The target is a plasmid stabilization protein from Burkholderiaceae, possibly just one domain of it: MKSVILGPAKSDLQDLRRYIINKFGNKTWLETRSKIQQSIKQVEDFPLKGSNPPELIDFQPTKYYQVISGMNRIIYQIANDTIYIHIISDTRRDLKAILAKRLLRT

The starting binder is a 75-residue minibinder: SEVDELLEALESGKYTMSPREVLREIFATSRQMKAVRRKAGGKPSKAQRRRLRYLRRRLKILISIAMNLLFGNVQ

Co-folded model of the target and the binder:
């Protein structure tokens, strides 16, 4: 199955790159990027192996999926035989804060 | 009730609230939860636990609505 990294998720990657290079250096960023790329490929191969985001499982158990990629998670949706990647963020970040930041970018 | 109306909106996909209004309600609910926890300290009463359970459920429904409003219409 093919995947699409949506604009907001591309921005997530740029934010993550800046954070990791500043805190840990370029080598750590290249390792993180490689892990994320590998995780996306695994989602393309096995789209339904993802778990439900714990914030959403009670009321949307089949709409949104997540996979863990090192310290990060990738939140995606499957529609029209395509994987849409919405969010790439540190697993410790509050989803409420992520959603608020999305609104401010529009 | 308010929670029933929110759940009906989530199930039907028919939203009367804008994304900004939903986000305001999310943060308002989160503030209410924080206030109850602060008043309770380390040992919430039975009534306070019931209030927190109500607010947590409301918050989960609102977050689900916000996800759908911001991301739910992929093509």
């Amino acid at each position: 199955m093919k995947s699409v990294i949506l604009g907001p998720a591309k921005s997530d990657l740029q934010d993550l790159r800046r954070y990791i290079i500043n805190k840990f250096g370029n080598k750590t960023w290249l390792e993180t990027r490689s892990k994320i790329q590998q995780s996306i490929k695994q989602v393309e191969d096995f789209p339904l192996k993802g778990s439900n985001p714990p914030e959403l499982i009670d009321f949307q158990p089949t709409k949104y999926y997540q996979v863990i990629s090192g310290m990060n998670r990738i939140i995606y949706q499957i529609a029209n035989d395509t994987i849409y990647i919405h969010i790439i963020s540190d697993t410790r970040r509050d989803l409420k804060a992520i959603l608020a930041k999305r609104l401010l970018r529009t | 009730s308010e929670v029933d109306e929110l759940l009906e909106a989530l199930e039907s996909g028919k939203y009367t609230m804008s994304p900004r209004e939903v986000l305001r309600e999310i943060f308002a609910t989160s503030r209410q939860m924080k206030a109850v926890r602060r008043k309770a300290g380390g040992k919430p009463s039975k009534a306070q636990r019931r209030r927190l359970r109500y607010l947590r459920r409301r918050l989960k429904i609102l977050i689900s609505i916000a996800m759908n409003l911001l991301f739910g219409n992929v093509q």

The site combines a target helix bearing Leu95, Lys96, Leu99, Ala100, Arg102 and Leu103, a loop region running from Pro54 to Tyr64, and strand residues including Tyr84, His86 and Ile87. The binder's first helix starts out against the loop and its second against the target helix, while its third reaches all three parts. Every structure and binding outcome here is computed, and nothing has been measured.

The first mutant changes binder Phe27 to Ile and is expected to be a weaker binder. Phe27, on the second helix, lies against target Lys96 and Ala100, whereas Ile makes no lasting contact. Nearby contacts reshuffle too, with binder Leu23 trading target Leu99 for Leu104. The shorter, branched side chain probably cannot span the gap that the ring fills.

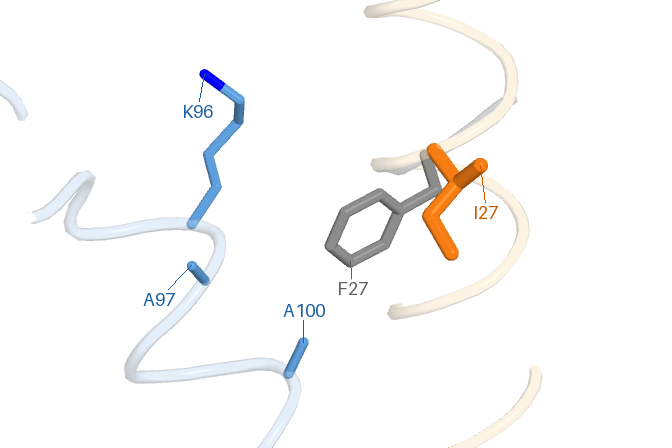
Binder Phe27 to Ile beside target Lys96, Ala97 and Ala100, with the old side chain in gray, the new one in orange and target residues in blue. Dashes in these pictures mark polar contacts in a single prediction; the text follows the consensus of the predictions, so the two can differ.

Ile63 to Lys, on the binder's third helix, is predicted to diminish binding sharply. Ile63 rests against target Lys96, and with Lys in its place the complex has no reliable modelled arrangement. There are no new contacts to inspect, but replacing a compact hydrophobic group with a positive charge beside another lysine is a plausible cause.

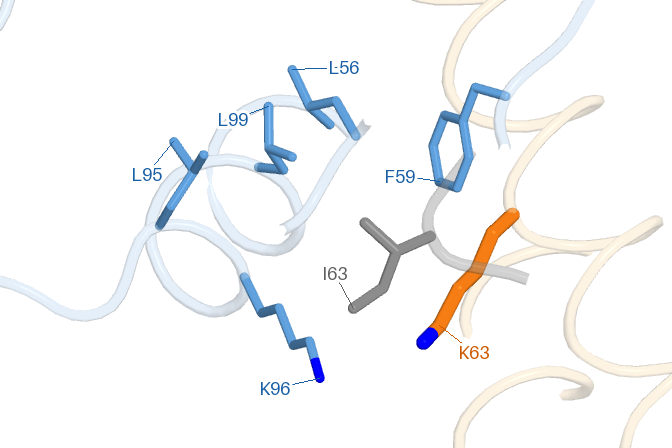
Binder Ile63 to Lys, with target Leu56, Phe59, Leu95, Lys96 and Leu99.

Changing binder Lys60 to Arg comes out behind in the prediction. This third-helix lysine forms a salt bridge with target Asp58 and lies against both Asp58 and Phe59. Arg keeps the salt bridge and the Phe59 contact but no longer packs against Asp58. Its broader tip may fit the loop less well, despite carrying the same charge.

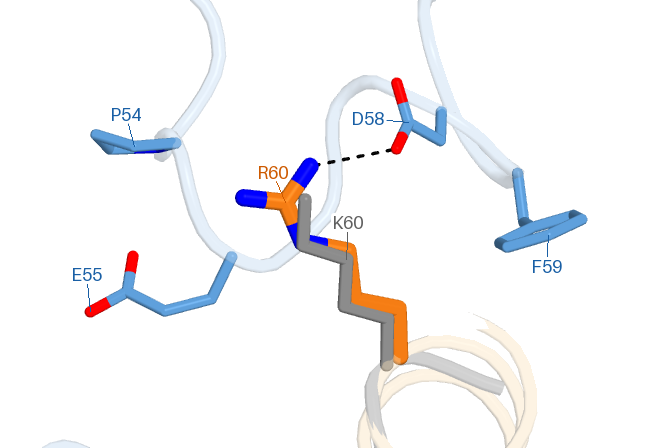
Binder Lys60 to Arg, with target Pro54, Glu55, Asp58 and Phe59.

Binder Ala66 to Phe is computed to be strongly unfavorable. Ala66, also on the third helix, only grazes target Leu99, and the Phe mutant cannot be placed on the target with confidence. The neighborhood is hydrophobic, so the likely trouble is the size and rigidity of the ring.

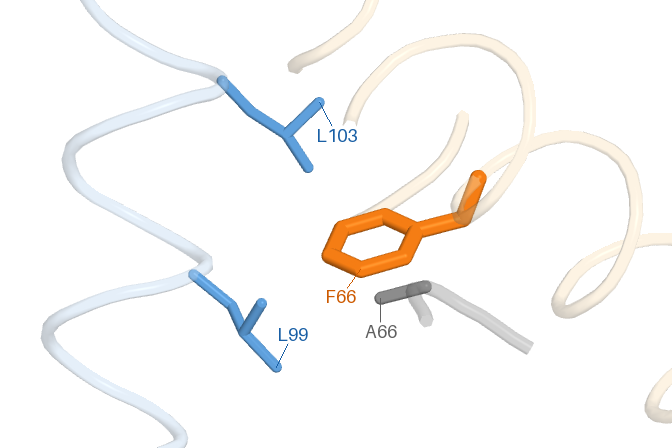
Binder Ala66 to Phe, with target Leu99 and Leu103.

With binder Arg57 changed to Lys, predicted binding stays about level. Both side chains lie against target Phe59 from the third helix, and either one's hydrocarbon stretch can presumably supply that contact. The starting sequence remains the best design so far.

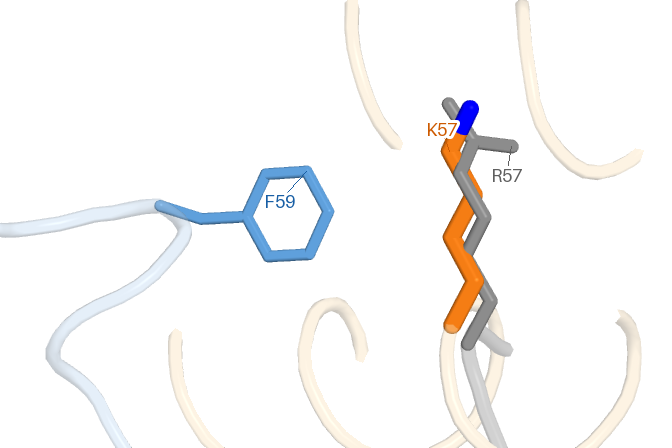
Binder Arg57 to Lys, with target Phe59.

Binder Ser64 to Gln is predicted to boost binding. On the third helix, Ser64 touches and hydrogen-bonds to target Gln60, while the longer Gln settles against target Tyr64 instead. Elsewhere, binder Lys60 picks up target Glu55, and binder Gln75 gains a backbone hydrogen bond with target Asn80. The benefit may come from both the longer neutral side chain and a reseating against the loop. Gln64 is carried forward into the following mutants.

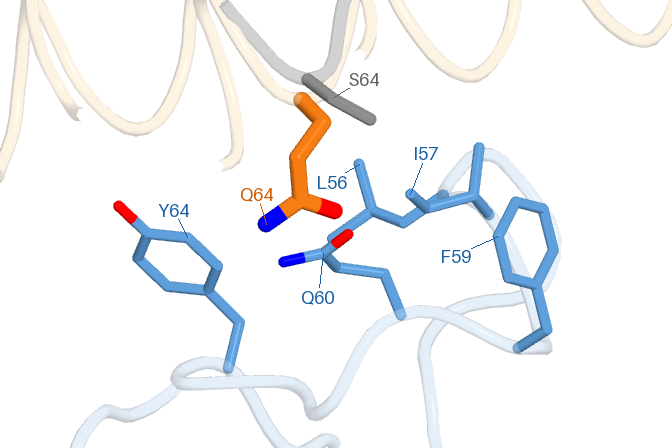
Binder Ser64 to Gln, with target Leu56, Ile57, Phe59, Gln60 and Tyr64.

Binder Leu59 to Glu makes little difference to the prediction. Leu59, on the third helix, just brushes target Lys96, and Glu forms a salt bridge with it, while the bond from binder Gln75 to target Asn80 disappears. Salt bridges at the edge of an interface often earn little, because both charges are already well served by water. The mutation is not kept.

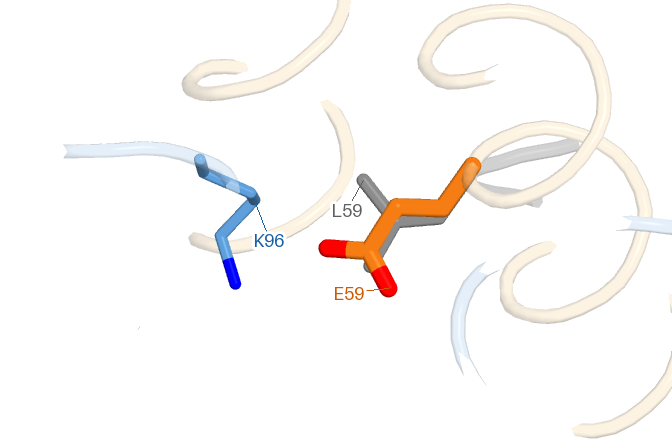
Binder Leu59 to Glu, with target Lys96.

Changing Ser12 to Arg on the binder's first helix leaves expected binding essentially unchanged. Neither residue holds a contact with the target, so the added length and charge appear to have nothing to act on.

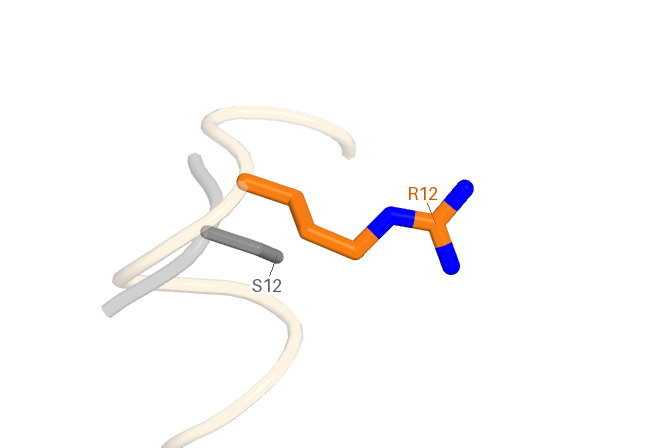
Binder Ser12 to Arg, with no target residue near enough to draw.

Binder Lys60 to Gln comes out roughly even with the best design so far. With Gln64 present, Lys60 no longer pairs with target Asp58. It hydrogen-bonds to the backbone of target Pro54 and lies along Glu55, Leu56 and Ile57. Gln preserves all of this except the Glu55 contact, which binder Ile63 picks up. In this arrangement, a slender hydrogen-bond donor seems sufficient, charged or not. Lys stays.

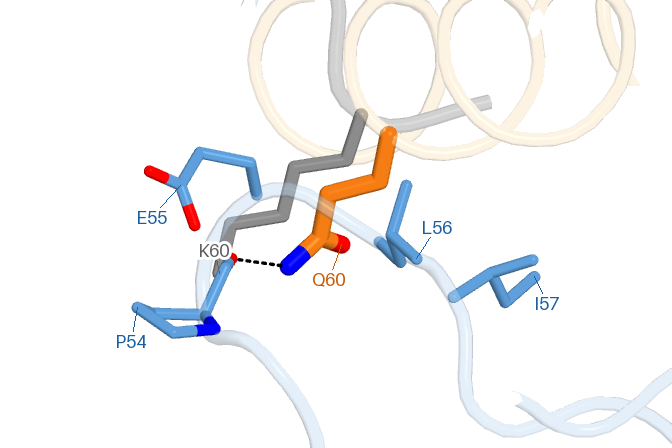
Binder Lys60 to Gln, with target Pro54, Glu55, Leu56 and Ile57.

Binder Asn68 to Ile is computed to be unfavorable. Asn68, late in the third helix, hydrogen-bonds to target Tyr64. Ile has no polar side-chain group and simply rests against target Thr62. Binder Gln64 gains a hydrogen bond to the backbone of target Ile57, and binder Met67 reaches target Leu95, but these apparently do not make up for the lost polar partner.

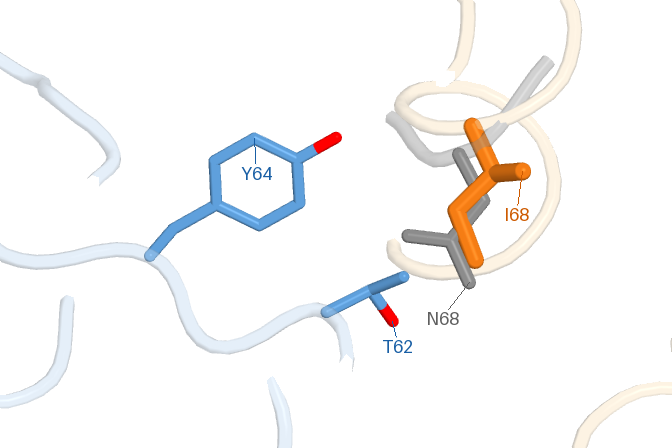
Binder Asn68 to Ile, with target Thr62 and Tyr64.

The mutant with binder Gln64 changed to Lys is expected to be a much weaker binder. Lys leaves target Tyr64 for Leu56 and Phe59 and hydrogen-bonds to the backbone of Pro61. Binder Lys60 and Ile61 both shift from target Ile57 to Phe59, and Lys60 also gives up Leu56 and regains its Asp58 salt bridge. Length alone is evidently not enough at position 64. A charge among these hydrophobic residues may be costly and may upset the fit along the loop.

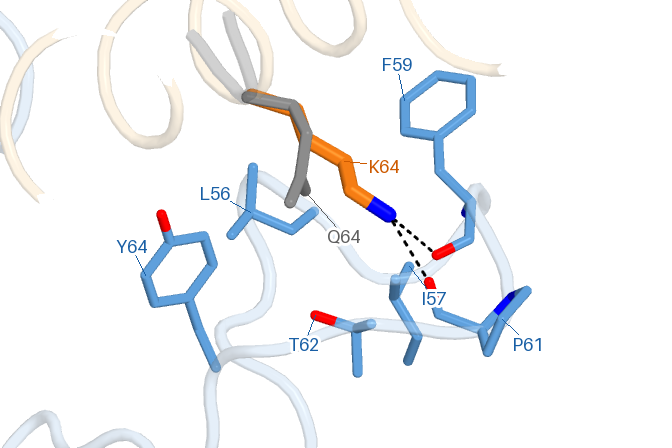
Binder Gln64 to Lys, with target Leu56, Ile57, Phe59, Pro61, Thr62 and Tyr64.

Binder Leu70 to Phe has no clear effect on predicted binding. Near the end of the third helix, Leu70 meets target Arg102 and Leu103, and Phe adds Leu99. Binder Met67 also gains target Leu95, while the bond from binder Gln75 to target Asn80 is lost. There seems to be room for a ring here but no net reward, so Leu stays.

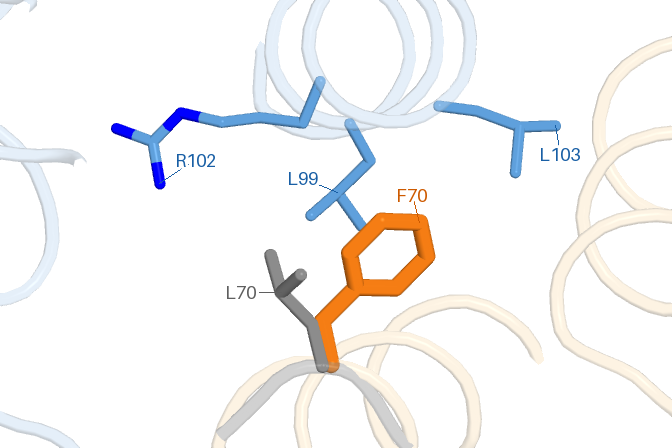
Binder Leu70 to Phe, with target Leu99, Arg102 and Leu103.

Binder Met67 to Leu is predicted to diminish binding. Met67 sits at the center of the interface, touching target Leu56, Tyr64 and Leu99 and making a backbone hydrogen bond with Tyr64. Leu keeps every one of these, so the contacts do not explain the drop. Possibly the flexible, unbranched Met follows the pocket's shape more closely.

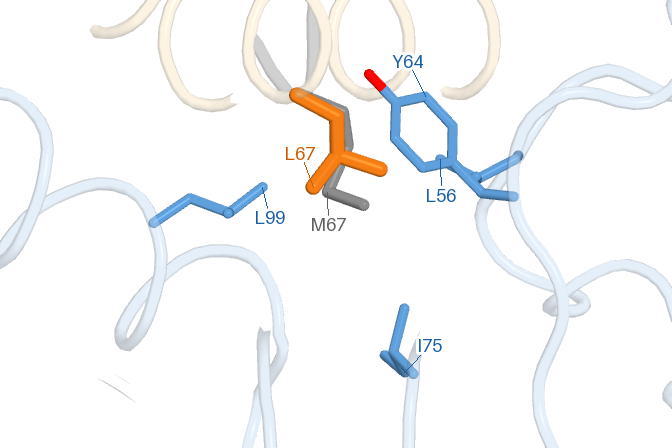
Binder Met67 to Leu, with target Leu56, Tyr64, Ile75 and Leu99.

Binder Ile63 to Phe falls far behind in the prediction. In the best design so far, Ile63 fits between target Leu56 and Lys96, and with Phe no trustworthy binding pose emerges. Since both a charged chain and an aromatic ring fare badly here, the position probably needs something compact as well as hydrophobic.

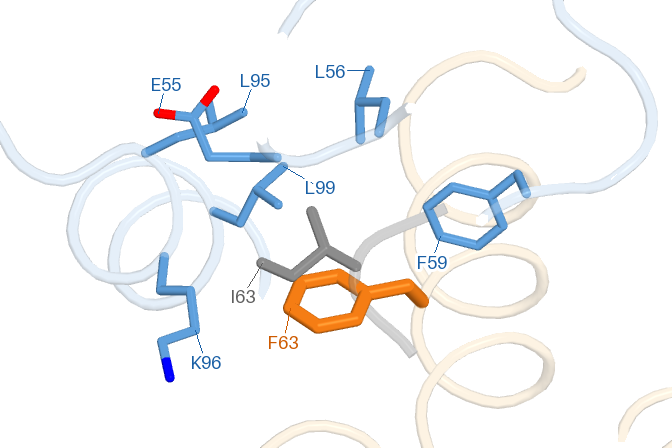
Binder Ile63 to Phe, with target Glu55, Leu56, Phe59, Leu95, Lys96 and Leu99.

Changing binder Arg57 to His is computed to be about neutral. Arg57 now only skims target Ile57, and His does the same. Together with the earlier Lys result, this suggests a peripheral position where the exact side chain matters little.

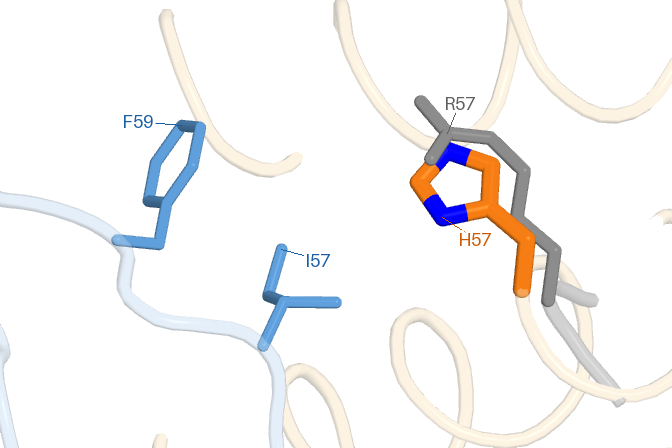
Binder Arg57 to His, with target Ile57 and Phe59.

For binder Lys46 to Ala, the prediction hardly moves. The position lies early in the third helix, and neither side chain keeps in touch with the target, which probably explains why removing the charge goes unnoticed.

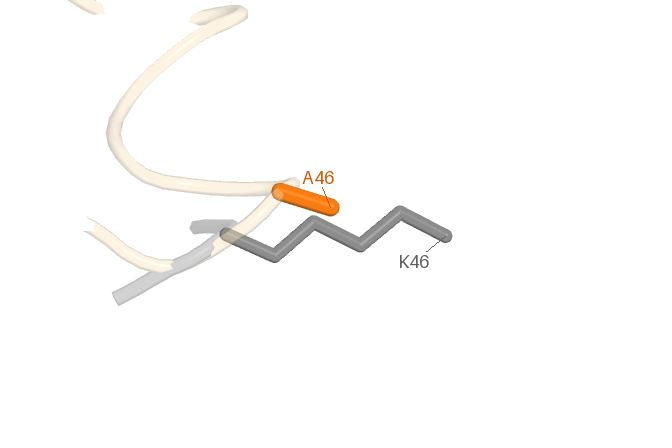
Binder Lys46 to Ala, with no target residue near enough to draw.

Binder Ala66 to Leu comes out ahead in the prediction. Ala makes only glancing contact with target Leu99 and Leu103, whereas Leu packs properly against Leu99. Binder Leu10 also gains target Ile57, although the backbone bond from binder Gln75 to target Asn80 goes. Leu probably fills a hydrophobic gap that Ala leaves open and Phe overfills, though Phe was tried before Gln64 was in place. Leu66 is kept.

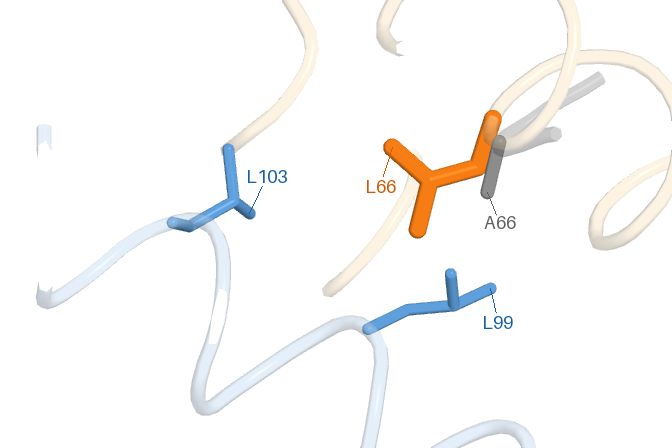
Binder Ala66 to Leu, with target Leu99 and Leu103.

The best design overall carries Ser64 to Gln and Ala66 to Leu. It has a confidently modelled interface and is expected to be a stronger binder than the starting sequence: SEVDELLEALESGKYTMSPREVLREIFATSRQMKAVRRKAGGKPSKAQRRRLRYLRRRLKILIQILMNLLFGNVQ

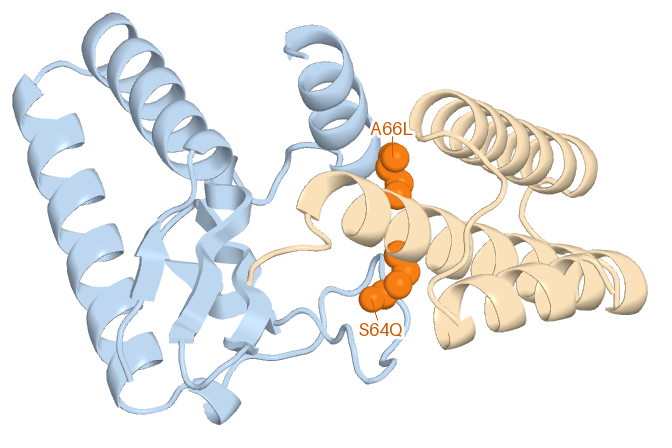
The whole final complex, with the target in pale blue, the binder in pale orange and the side chains that differ from the start as orange spheres.

The predictions favor a binder whose third helix lays well-fitted hydrophobic side chains between the target's loop and helix. That means compact Ile at binder position 63 against target Leu56, medium-sized Leu at 66 against Leu99, and flexible Met at 67 among Leu56, Tyr64, Ile87 and Leu99. Binder position 70 accepts Leu or Phe. On the second helix, Phe27 is preferred to Ile beside target Lys96. Binder Phe71 contacts target His86, Ile87, Leu99 and Arg102, but it was never varied, so its importance is untested.

Along the target loop, the predictions favor polar side chains that can both pack and hydrogen-bond. Binder Gln64 lies against target Ile57 and Tyr64 and bonds to the Thr62 backbone, while binder Asn68 bonds to Thr62 and Tyr64. At binder position 60, either Lys or Gln serves the backbone of target Pro54.

The predictions most strongly disfavor Phe at binder position 63 or 66 and Lys at 63 or 64. They also count against Leu at 67, Ile at 68 and, at least in the starting design, Arg at 60. The changes tried at binder positions 12, 46, 57 and 59 bring no predicted gain, even when one adds a salt bridge, so the fit of the central side chains appears to matter more than charge at the edges.